The target is p60 katanin, an AAA family ATPase from Sulfolobaceae: MSAQVMLEDMARKYAILAVKADKEGKVDDAITYYKKAIEVLSQIIVLYPESVARTAYEQMINEYKKRISYLEKVLPASSDGSG

The starting binder is an antibody Fv, numbered sequentially along each chain: VH: QVQLVQSGAEVKKPGSSVKVSCKASGGTFELDIFGWVRQAPGQGLEWVGSVIPGLGSTNYARKFQGRVTITADKSSNIAYMELTSLRFEDTAVYYCARLEPVGFDPPYGIFNFVIDVWGQGTTVTVSS VL: QSALTQPPSASGSPGQSVTISCTGTYNDIGNYNSVSWYQQHAGKVPKLMIFEVSKRSSGVPDRFSGSKSGNTASLTVSGLQAEDEADYYCSSSEDYDIALVFGGGTKLTVL

Predicted complex (target, then binder):
């Protein structure tokens, strides 16, 4: 298994955990796993800049960043409540 | 090189419970997803349910809702399936499985899963 | 109990081609490329053969191929050999609920 395939596998697993946490309302877990997925996808782009899949990686990164930004803004956070 | 090793065969009476274990090695247990599939004698494969050890999230097939509990112990890398109120028709080989996601979908994506690693199976016989 | 329908049996002579069908719904097969195929020899654990409709799992010979049309996926075994005699199951993923659906299985006999 190539290094690119191993990194894709890791990114996929983080993304699944992020999406599942998000759907379950586990906001902190969702943000954590989206960030980890972005880190791995970014590493793939650095290591394999000519990959035919680069556009797909960049799209995933952008969407996860958008989702993190949304979650951070609407997070009522148990520590932040309505305050 | 993930390997799944299951607990041994069980003979149970109707109305009792069984708990089958599945020890995972060679992978990243917390990041993996595990499922359970059963096969009654001479019958096809039947989905039971899944667990995500990293989140504790489970999904149970409707047929088993209320009778099955699937858990994972991250400290020992063991997944469990417990089936209660056993009936004669619960006689089957029970497989644990690792679900491998295939492909990426854009952002809210639903990943397609396959079973890439199967345990050896645990025969559960419900007999009076 | 399965939403995926397979013929209960199929047969062919050595060297022939056999196609096993798997019919589901738009939400199972028609709209998604989520179909996979598993081979199970008697007394053995199942083995993934085909995933994402047409991709072969590692080590699976190219005489095993998959396709779909509308709501029906097909597994084709060309150049049929004695060791291909087994049960074959199609499967699809549910949406983002982590669950699989299996077809009822097809017993392939090599004559």
């Amino acid at each position: 298994m190539s290094a690119q395939v191993m990194l894709e596998d890791m990114a996929r697993k983080y993304a699944i955990l992020a999406v599942k946490a998000d759907k379950e309302g586990k906001v902190d877990d969702a943000i954590t796993y989206y960030k980890k997925a972005i880190e791995v996808l970014s590493q793939i782009i650095v290591l394999y800049p000519e990959s035919v899949a680069r556009t797909a990686y960049e799209q995933m990164i952008n969407e996860y960043k958008k989702r993190i930004s949304y979650l951070e803004k609407v997070l009522p956070a148990s520590s932040d409540g309505s305050g | 090189q993930v390997q799944l090793v299951q607990s041994g065969a069980e003979v149970k009476k109707p109305g009792s419970s069984v708990k089958v274990s599945c020890k995972a090695s060679g992978g990243t247990f917390e990041l993996d997803i595990f499922g359970w599939v059963r096969q009654a004698p001479g019958q096809g494969l039947e989905w039971v349910g899944s667990v995500i050890p990293g989140l504790g999230s489970t999904n149970y097939a409707r047929k088993f809702q209320g009778r099955v509990t699937i858990t994972a112990d991250k400290s020992s890398n063991i997944a469990y399936m417990e089936l209660t109120s056993l009936r004669f028709e619960d006689t089957a080989v029970y497989y644990c499985a690792r679900l491998e996601p295939v492909g990426f979908d854009p952002p809210y994506g639903i990943f397609n899963f396959v079973i890439d690693v199967w345990g050896q199976g645990t025969t559960v016989t419900v007999s009076s | 109990q399965s939403a995926l329908t397979q013929p209960p049996s199929a047969s062919g002579s050595p060297g022939q081609s056999v196609t096993i069908s798997c019919t589901g719904t738009y939400n199972d097969i028609g709209n998604y490329n989520s179909v996979s195929w598993y081979q199970q020899h008697a007394g053995k654990v199942p083995k993934l053969m085909i995933f994402e409709v047409s991709k072969r799992s590692s080590g699976v010979p190219d005489r095993f191929s998959g396709s779909k049309s509308g709501n029906t996926a097909s597994l084709t075994v060309s150049g049929l050999q004695a060791e291909d005699e087994a049960d074959y199951y199609c499967s699809s993923s549910e949406d983002y609920d982590i669950a699989l659906v299996f077809g009822g299985g097809t017993k392939l006999t090599v004559l």

The site is mostly helical. Target Ile16 and Leu17 offer a nonpolar surface amid charged residues such as Arg12, Lys13, Lys20 and Lys23, and the heavy-chain loops make most of the starting contacts. All structures and outcomes here are computed predictions, untested by experiment. Each trial edits the best design so far, called the reference.

What does heavy Glu100Lys + Val102Thr + Pro107Ile + light Tyr96Ser do? Predicted affinity rises, making this the reference. Heavy position 100, in CDR-H3, no longer puts a negative charge beside target Asp9, which plausibly relieves repulsion. Heavy Ile107 keeps only target Glu63 of proline's two partners, and light Ser96 merely grazes target Lys23, where tyrosine packed. No single edit can take the credit.

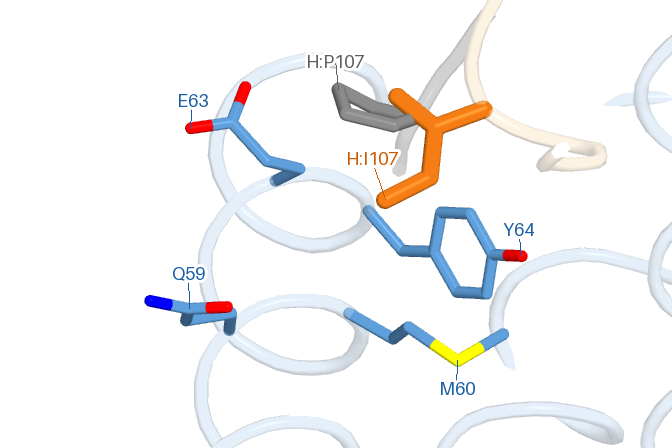
Heavy Pro107Ile near target Glu63 and Tyr64, with the old side chain gray, the new one orange and target residues blue. These views use one predicted model apiece and draw its polar contacts as dashes; the text counts only contacts that most of the models share.

How does heavy Gly54Asp + Leu55Trp + Pro101Tyr + Phe111Thr fare? It is far inferior by the score. The model cannot place it reliably, so its contacts are unknown. In the reference, heavy Leu55 of CDR-H2 nestles among target Leu17, Lys20, Ala21, Asp29 and Tyr33, while heavy Pro101 and Phe111 cover target Ile16. Tryptophan may be too bulky, but any of the edits could be responsible.

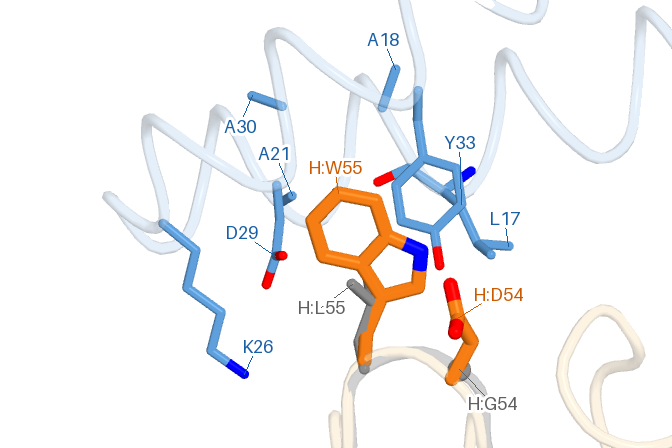
Heavy Leu55Trp and Gly54Asp laid onto the earlier pose, near target Leu17, Ala21 and Tyr33.

What about heavy Asp105Ile alone? The predicted effect is positive, and the edit is kept. Aspartate had no stable partner, whereas isoleucine lies against target Ala11, Arg12 and Met60. Nearby, the backbones of heavy Gly103 and Pro106 gain hydrogen bonds to target Arg12 and Tyr64, respectively. A nonpolar side chain here seems to seat CDR-H3 against the helices.

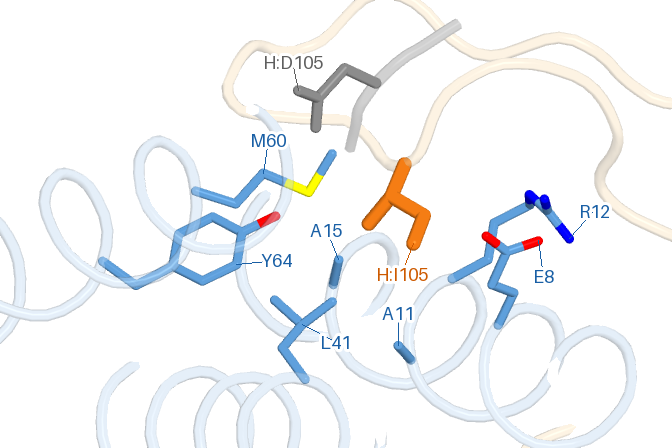
Heavy Asp105Ile near target Ala11, Arg12 and Met60, with the old binder laid onto the new pose.

Where does heavy Gly54Val + Ser57Asn + light Ser96Glu lead? Predicted affinity falls sharply. Yet heavy Val54 packs against target Leu17 and Tyr33, and light Glu96 forms a salt bridge with target Lys23. Heavy position 57 trades its hydrogen bond to target Glu24 for one to Lys26, and heavy Ile52 loses target Leu17. CDR-H2 may be disturbed, though the contacts hardly explain so large a drop.

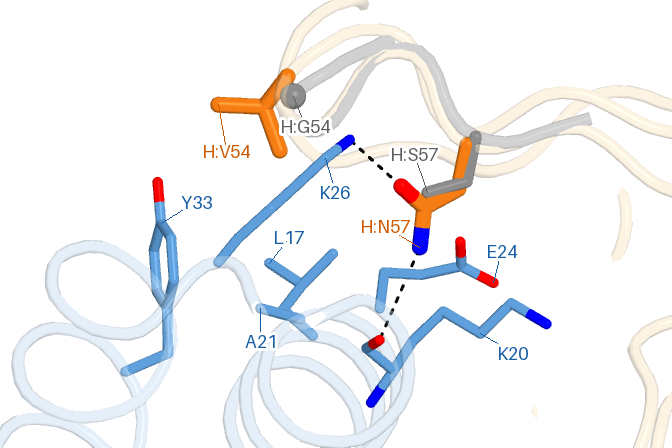
Heavy Ser57Asn and Gly54Val near target Leu17, Glu24, Lys26 and Tyr33.

What follows from heavy Thr102Trp + light Asp97Ile? The predicted effect is negative. Tryptophan only brushes target Arg12, as threonine did. In CDR-L3, light Asp97 had a salt bridge with target Lys20, and isoleucine finds no lasting contact. Losing that charge pair is the likelier cause.

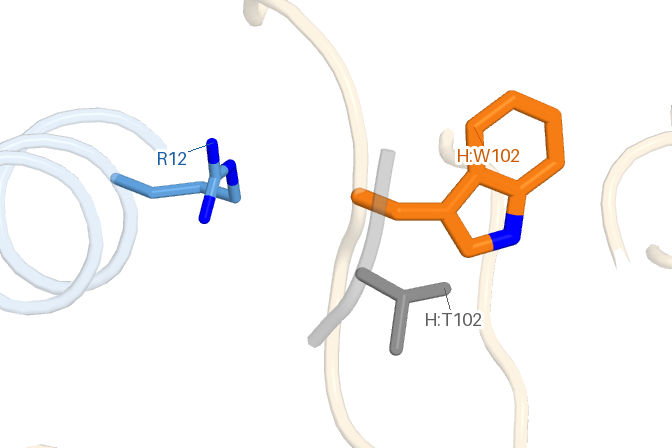
Heavy Thr102Trp beside target Arg12.

How does heavy Asp32Tyr + light Ser96Asn compare? It is inferior by the score. Heavy Asp32, in CDR-H1, formed a salt bridge with target Lys13. Tyrosine offers packing and a hydrogen bond but no charge, which may suit the lysine less well. Light Asn96 makes only glancing contacts.

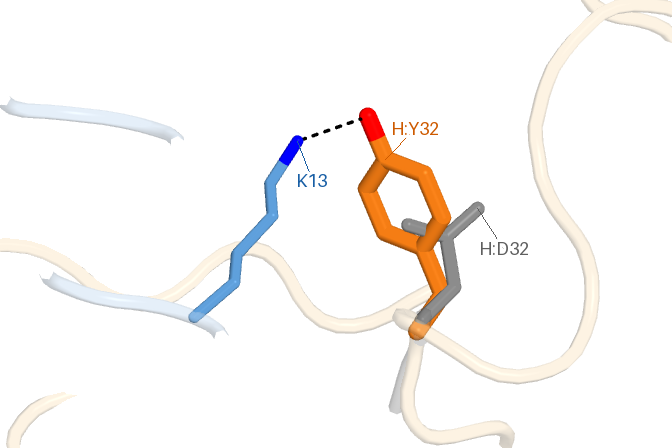
Heavy Asp32Tyr beside target Lys13.

And heavy Ile52Met + Gly56Asp + Tyr108Asp? Predicted affinity rises, and all three edits enter the reference. Heavy Met52 keeps isoleucine's partners, target Leu17 and Lys20, and also reaches Ile16, as a longer, flexible side chain can. CDR-H1 gains contacts with target Lys13, Ile16 and Leu17, although heavy Ile105 lets go of target Ala11 and Met60. Neither new aspartate has a steady partner. Fuller cover of the nonpolar patch may explain the gain.

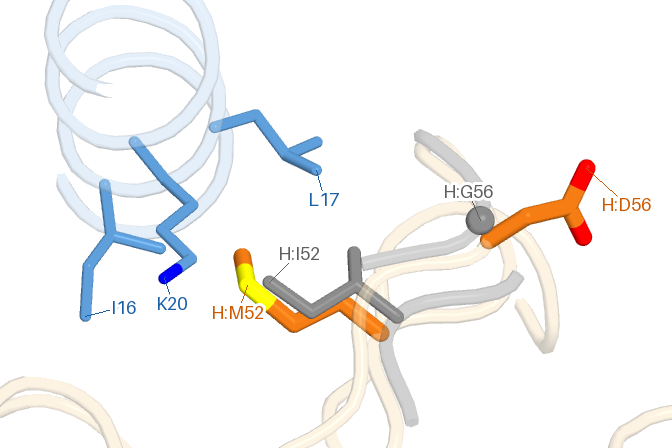
Heavy Ile52Met and Gly56Asp, with target Ile16, Leu17 and Lys20.

What happens with heavy Thr28Ile + Ile110Asp + light Ala99Ser? Predicted affinity is essentially unchanged, so the reference stands. Isoleucine cannot keep heavy Thr28's hydrogen bond to target Lys13, suggesting that this bond is dispensable. The other two positions have no persistent contact before or after.

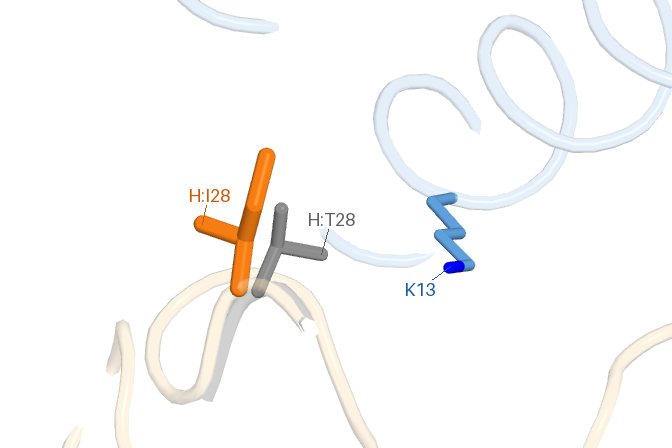
Heavy Thr28Ile near target Lys13.

What comes of heavy Ser57Glu + Gly109Leu + Phe111Val + light Asp97Thr? The predicted effect is strongly negative. Heavy Glu57 pairs with target Lys26 but sets a like charge beside Glu24, serine's former hydrogen-bond partner. The smaller heavy Val111 holds target Ile16 but loses Val19, and light Thr97 gives up the bridge to target Lys20. Each could contribute.

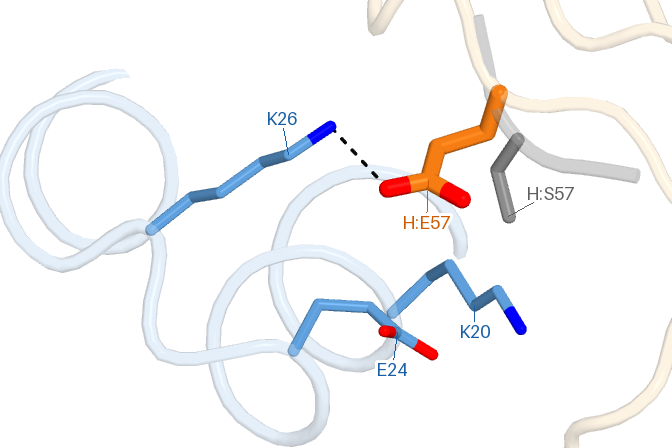
Heavy Ser57Glu near target Glu24 and Lys26.

How about heavy Leu31Ser + Thr102Met? Predicted affinity falls. Heavy Leu31 rested on target Tyr14 and Leu17, whereas the small, polar serine only skims Lys13 and Leu17. Heavy position 102 still just grazes target Arg12, so lost nonpolar packing in CDR-H1 is the more plausible explanation.

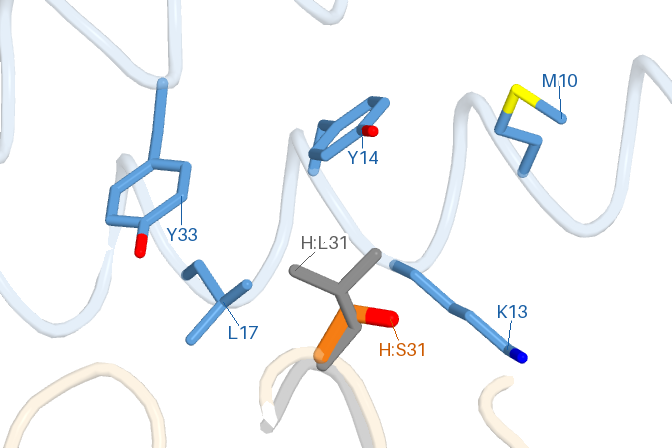
Heavy Leu31Ser near target Lys13, Tyr14 and Leu17.

What does heavy Phe113Leu + light Glu94Ala bring? It is superior by the score and becomes the reference. Neither original residue had a steady target contact, and afterward only heavy Leu113 brushes target Ile16. Elsewhere, the heavy Asp108 backbone gains a hydrogen bond to target Lys23, and light Ile98 settles against target Lys20. The benefit may be indirect, through how the loops sit.

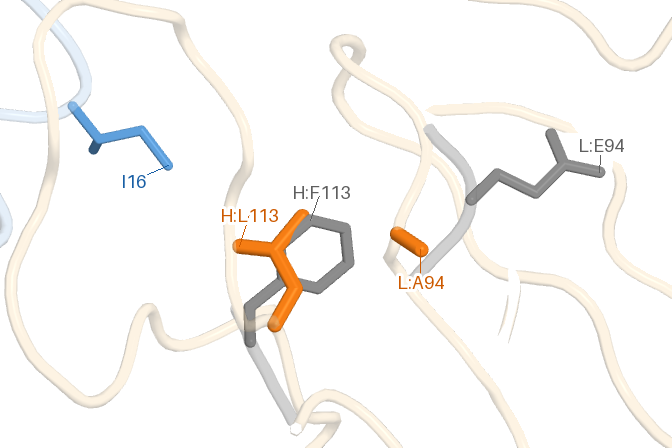
Heavy Phe113Leu and light Glu94Ala, with target Ile16.

What does light Ser96Lys do by itself? The predicted effect is neutral, and serine stays. Serine's faint contact with target Lys23 disappears, as does the bond from heavy Asp108 to that residue. Neither appears essential.

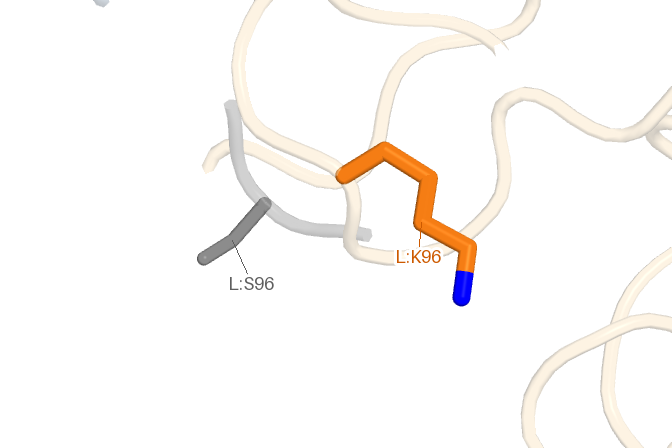
Light Ser96Lys, with the old binder laid onto the new pose and no target residue close enough to draw.

Where does heavy Lys100Tyr + Ile105Leu + Leu113Met + light Asp97Leu leave us? Predicted affinity falls steeply. Heavy Ile105 had come to pack against target Arg12, Ala15, Ile16 and Val19, with a backbone bond to Tyr64, but leucine holds only Met60. Heavy Tyr100 and light Leu97 make new contacts at the cost of salt bridges to target Asp9 and Lys20, respectively. CDR-H3 appears to shift, so shape may matter at heavy 105 as well as nonpolar character.

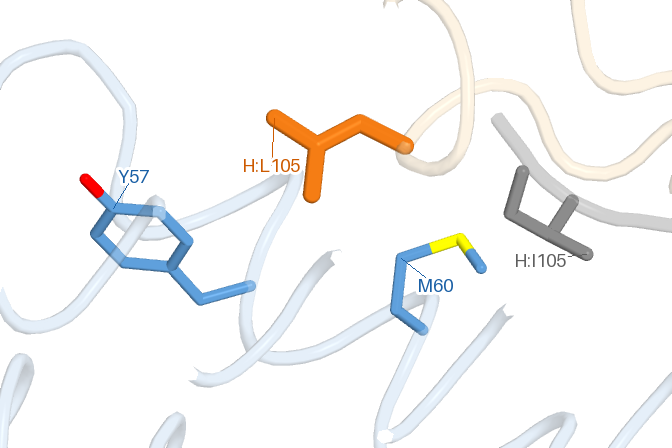
Heavy Ile105Leu near target Tyr57 and Met60, with the old binder laid onto the new pose.

And heavy Lys100Thr on its own? The score is about level, and lysine stays. The salt bridge to target Asp9 vanishes with nothing in its place, so it seems to add little. Removing the original glutamate may have mattered more than supplying a positive charge.

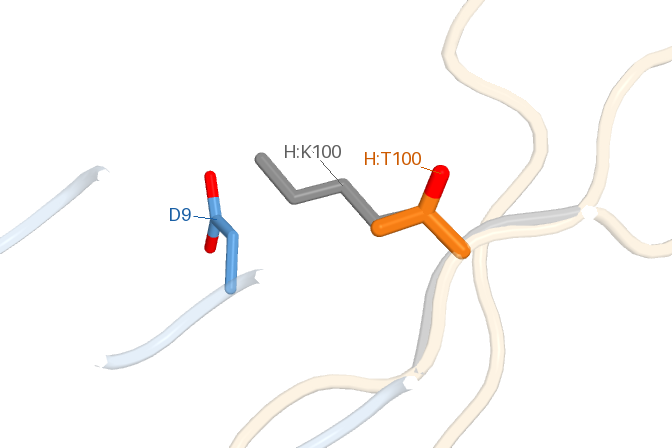
Heavy Lys100Thr near target Asp9.

How does heavy Leu55Ile + Pro101Asp + Ile105Asp + light Asp97Tyr turn out? It is far inferior by the score. Heavy Ile55 loses target Leu17, and light Tyr97 lies against target Lys20 without the salt bridge. Heavy Asp101 gains a bridge to target Arg12, but heavy Asp105 loses all of isoleucine's contacts. That reversal probably contributes, since the opposite edit helped on its own.

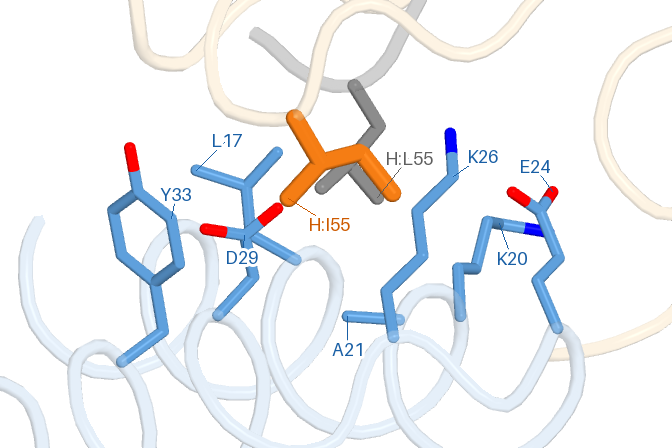
Heavy Leu55Ile among target Leu17, Lys20, Ala21, Asp29 and Tyr33.

What is the result of heavy Met52Leu + Gly54Ser + Phe111Val? The predicted effect is negative. Heavy Leu52 no longer reaches target Ile16, heavy Val111 again misses target Val19, and heavy Ser54 adds nothing to glycine's faint contacts. Shorter side chains probably leave the nonpolar patch less well covered.

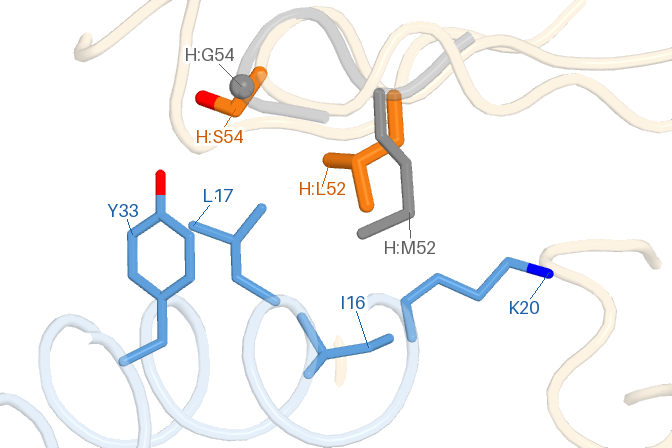
Heavy Met52Leu and Gly54Ser near target Ile16, Leu17, Lys20 and Tyr33.

The best design overall is the reference set by heavy Phe113Leu + light Glu94Ala. It is far superior to the start by the score, with a confidently predicted interface: VH: QVQLVQSGAEVKKPGSSVKVSCKASGGTFELDIFGWVRQAPGQGLEWVGSVMPGLDSTNYARKFQGRVTITADKSSNIAYMELTSLRFEDTAVYYCARLKPTGFIPIDGIFNLVIDVWGQGTTVTVSS VL: QSALTQPPSASGSPGQSVTISCTGTYNDIGNYNSVSWYQQHAGKVPKLMIFEVSKRSSGVPDRFSGSKSGNTASLTVSGLQAEDEADYYCSSSADSDIALVFGGGTKLTVL

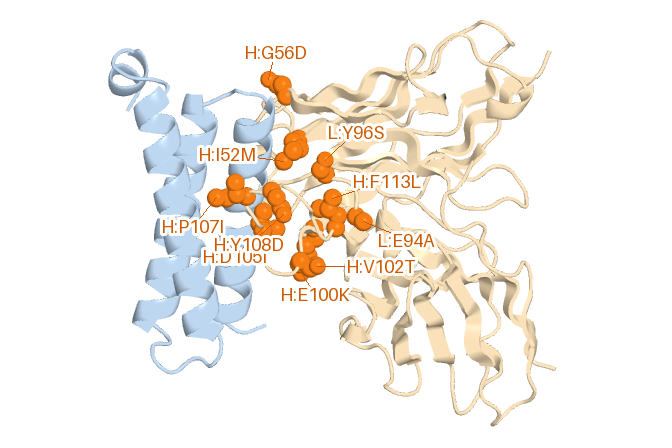
The final complex, with the target pale blue, the binder pale orange and side chains that differ from the start as orange spheres.

So what does this target want? The predictions favor nonpolar cover over target Ala15, Ile16, Leu17 and Val19. The clearest case is isoleucine at heavy 105, the only edit to help in isolation. Around it, they favor leucine at heavy 31 and 55, a long methionine at 52, proline at 101 and a large phenylalanine at 111, though these were only varied in combination.

At the rim, they favor heavy Asp32 facing target Lys13, light Asp97 facing target Lys20, and heavy Ser57 hydrogen-bonding to target Glu24. Heavy 100 accepts lysine or threonine, and light 96 serine or lysine.

They argue against acids beside target Asp9 or Glu24, against trading those rim aspartates for uncharged residues, and against shrinking the side chains over the nonpolar patch. Every variant replacing heavy Gly54 also lost ground, although never with that edit alone. New contacts repeatedly failed to raise predicted affinity when established ones were given up.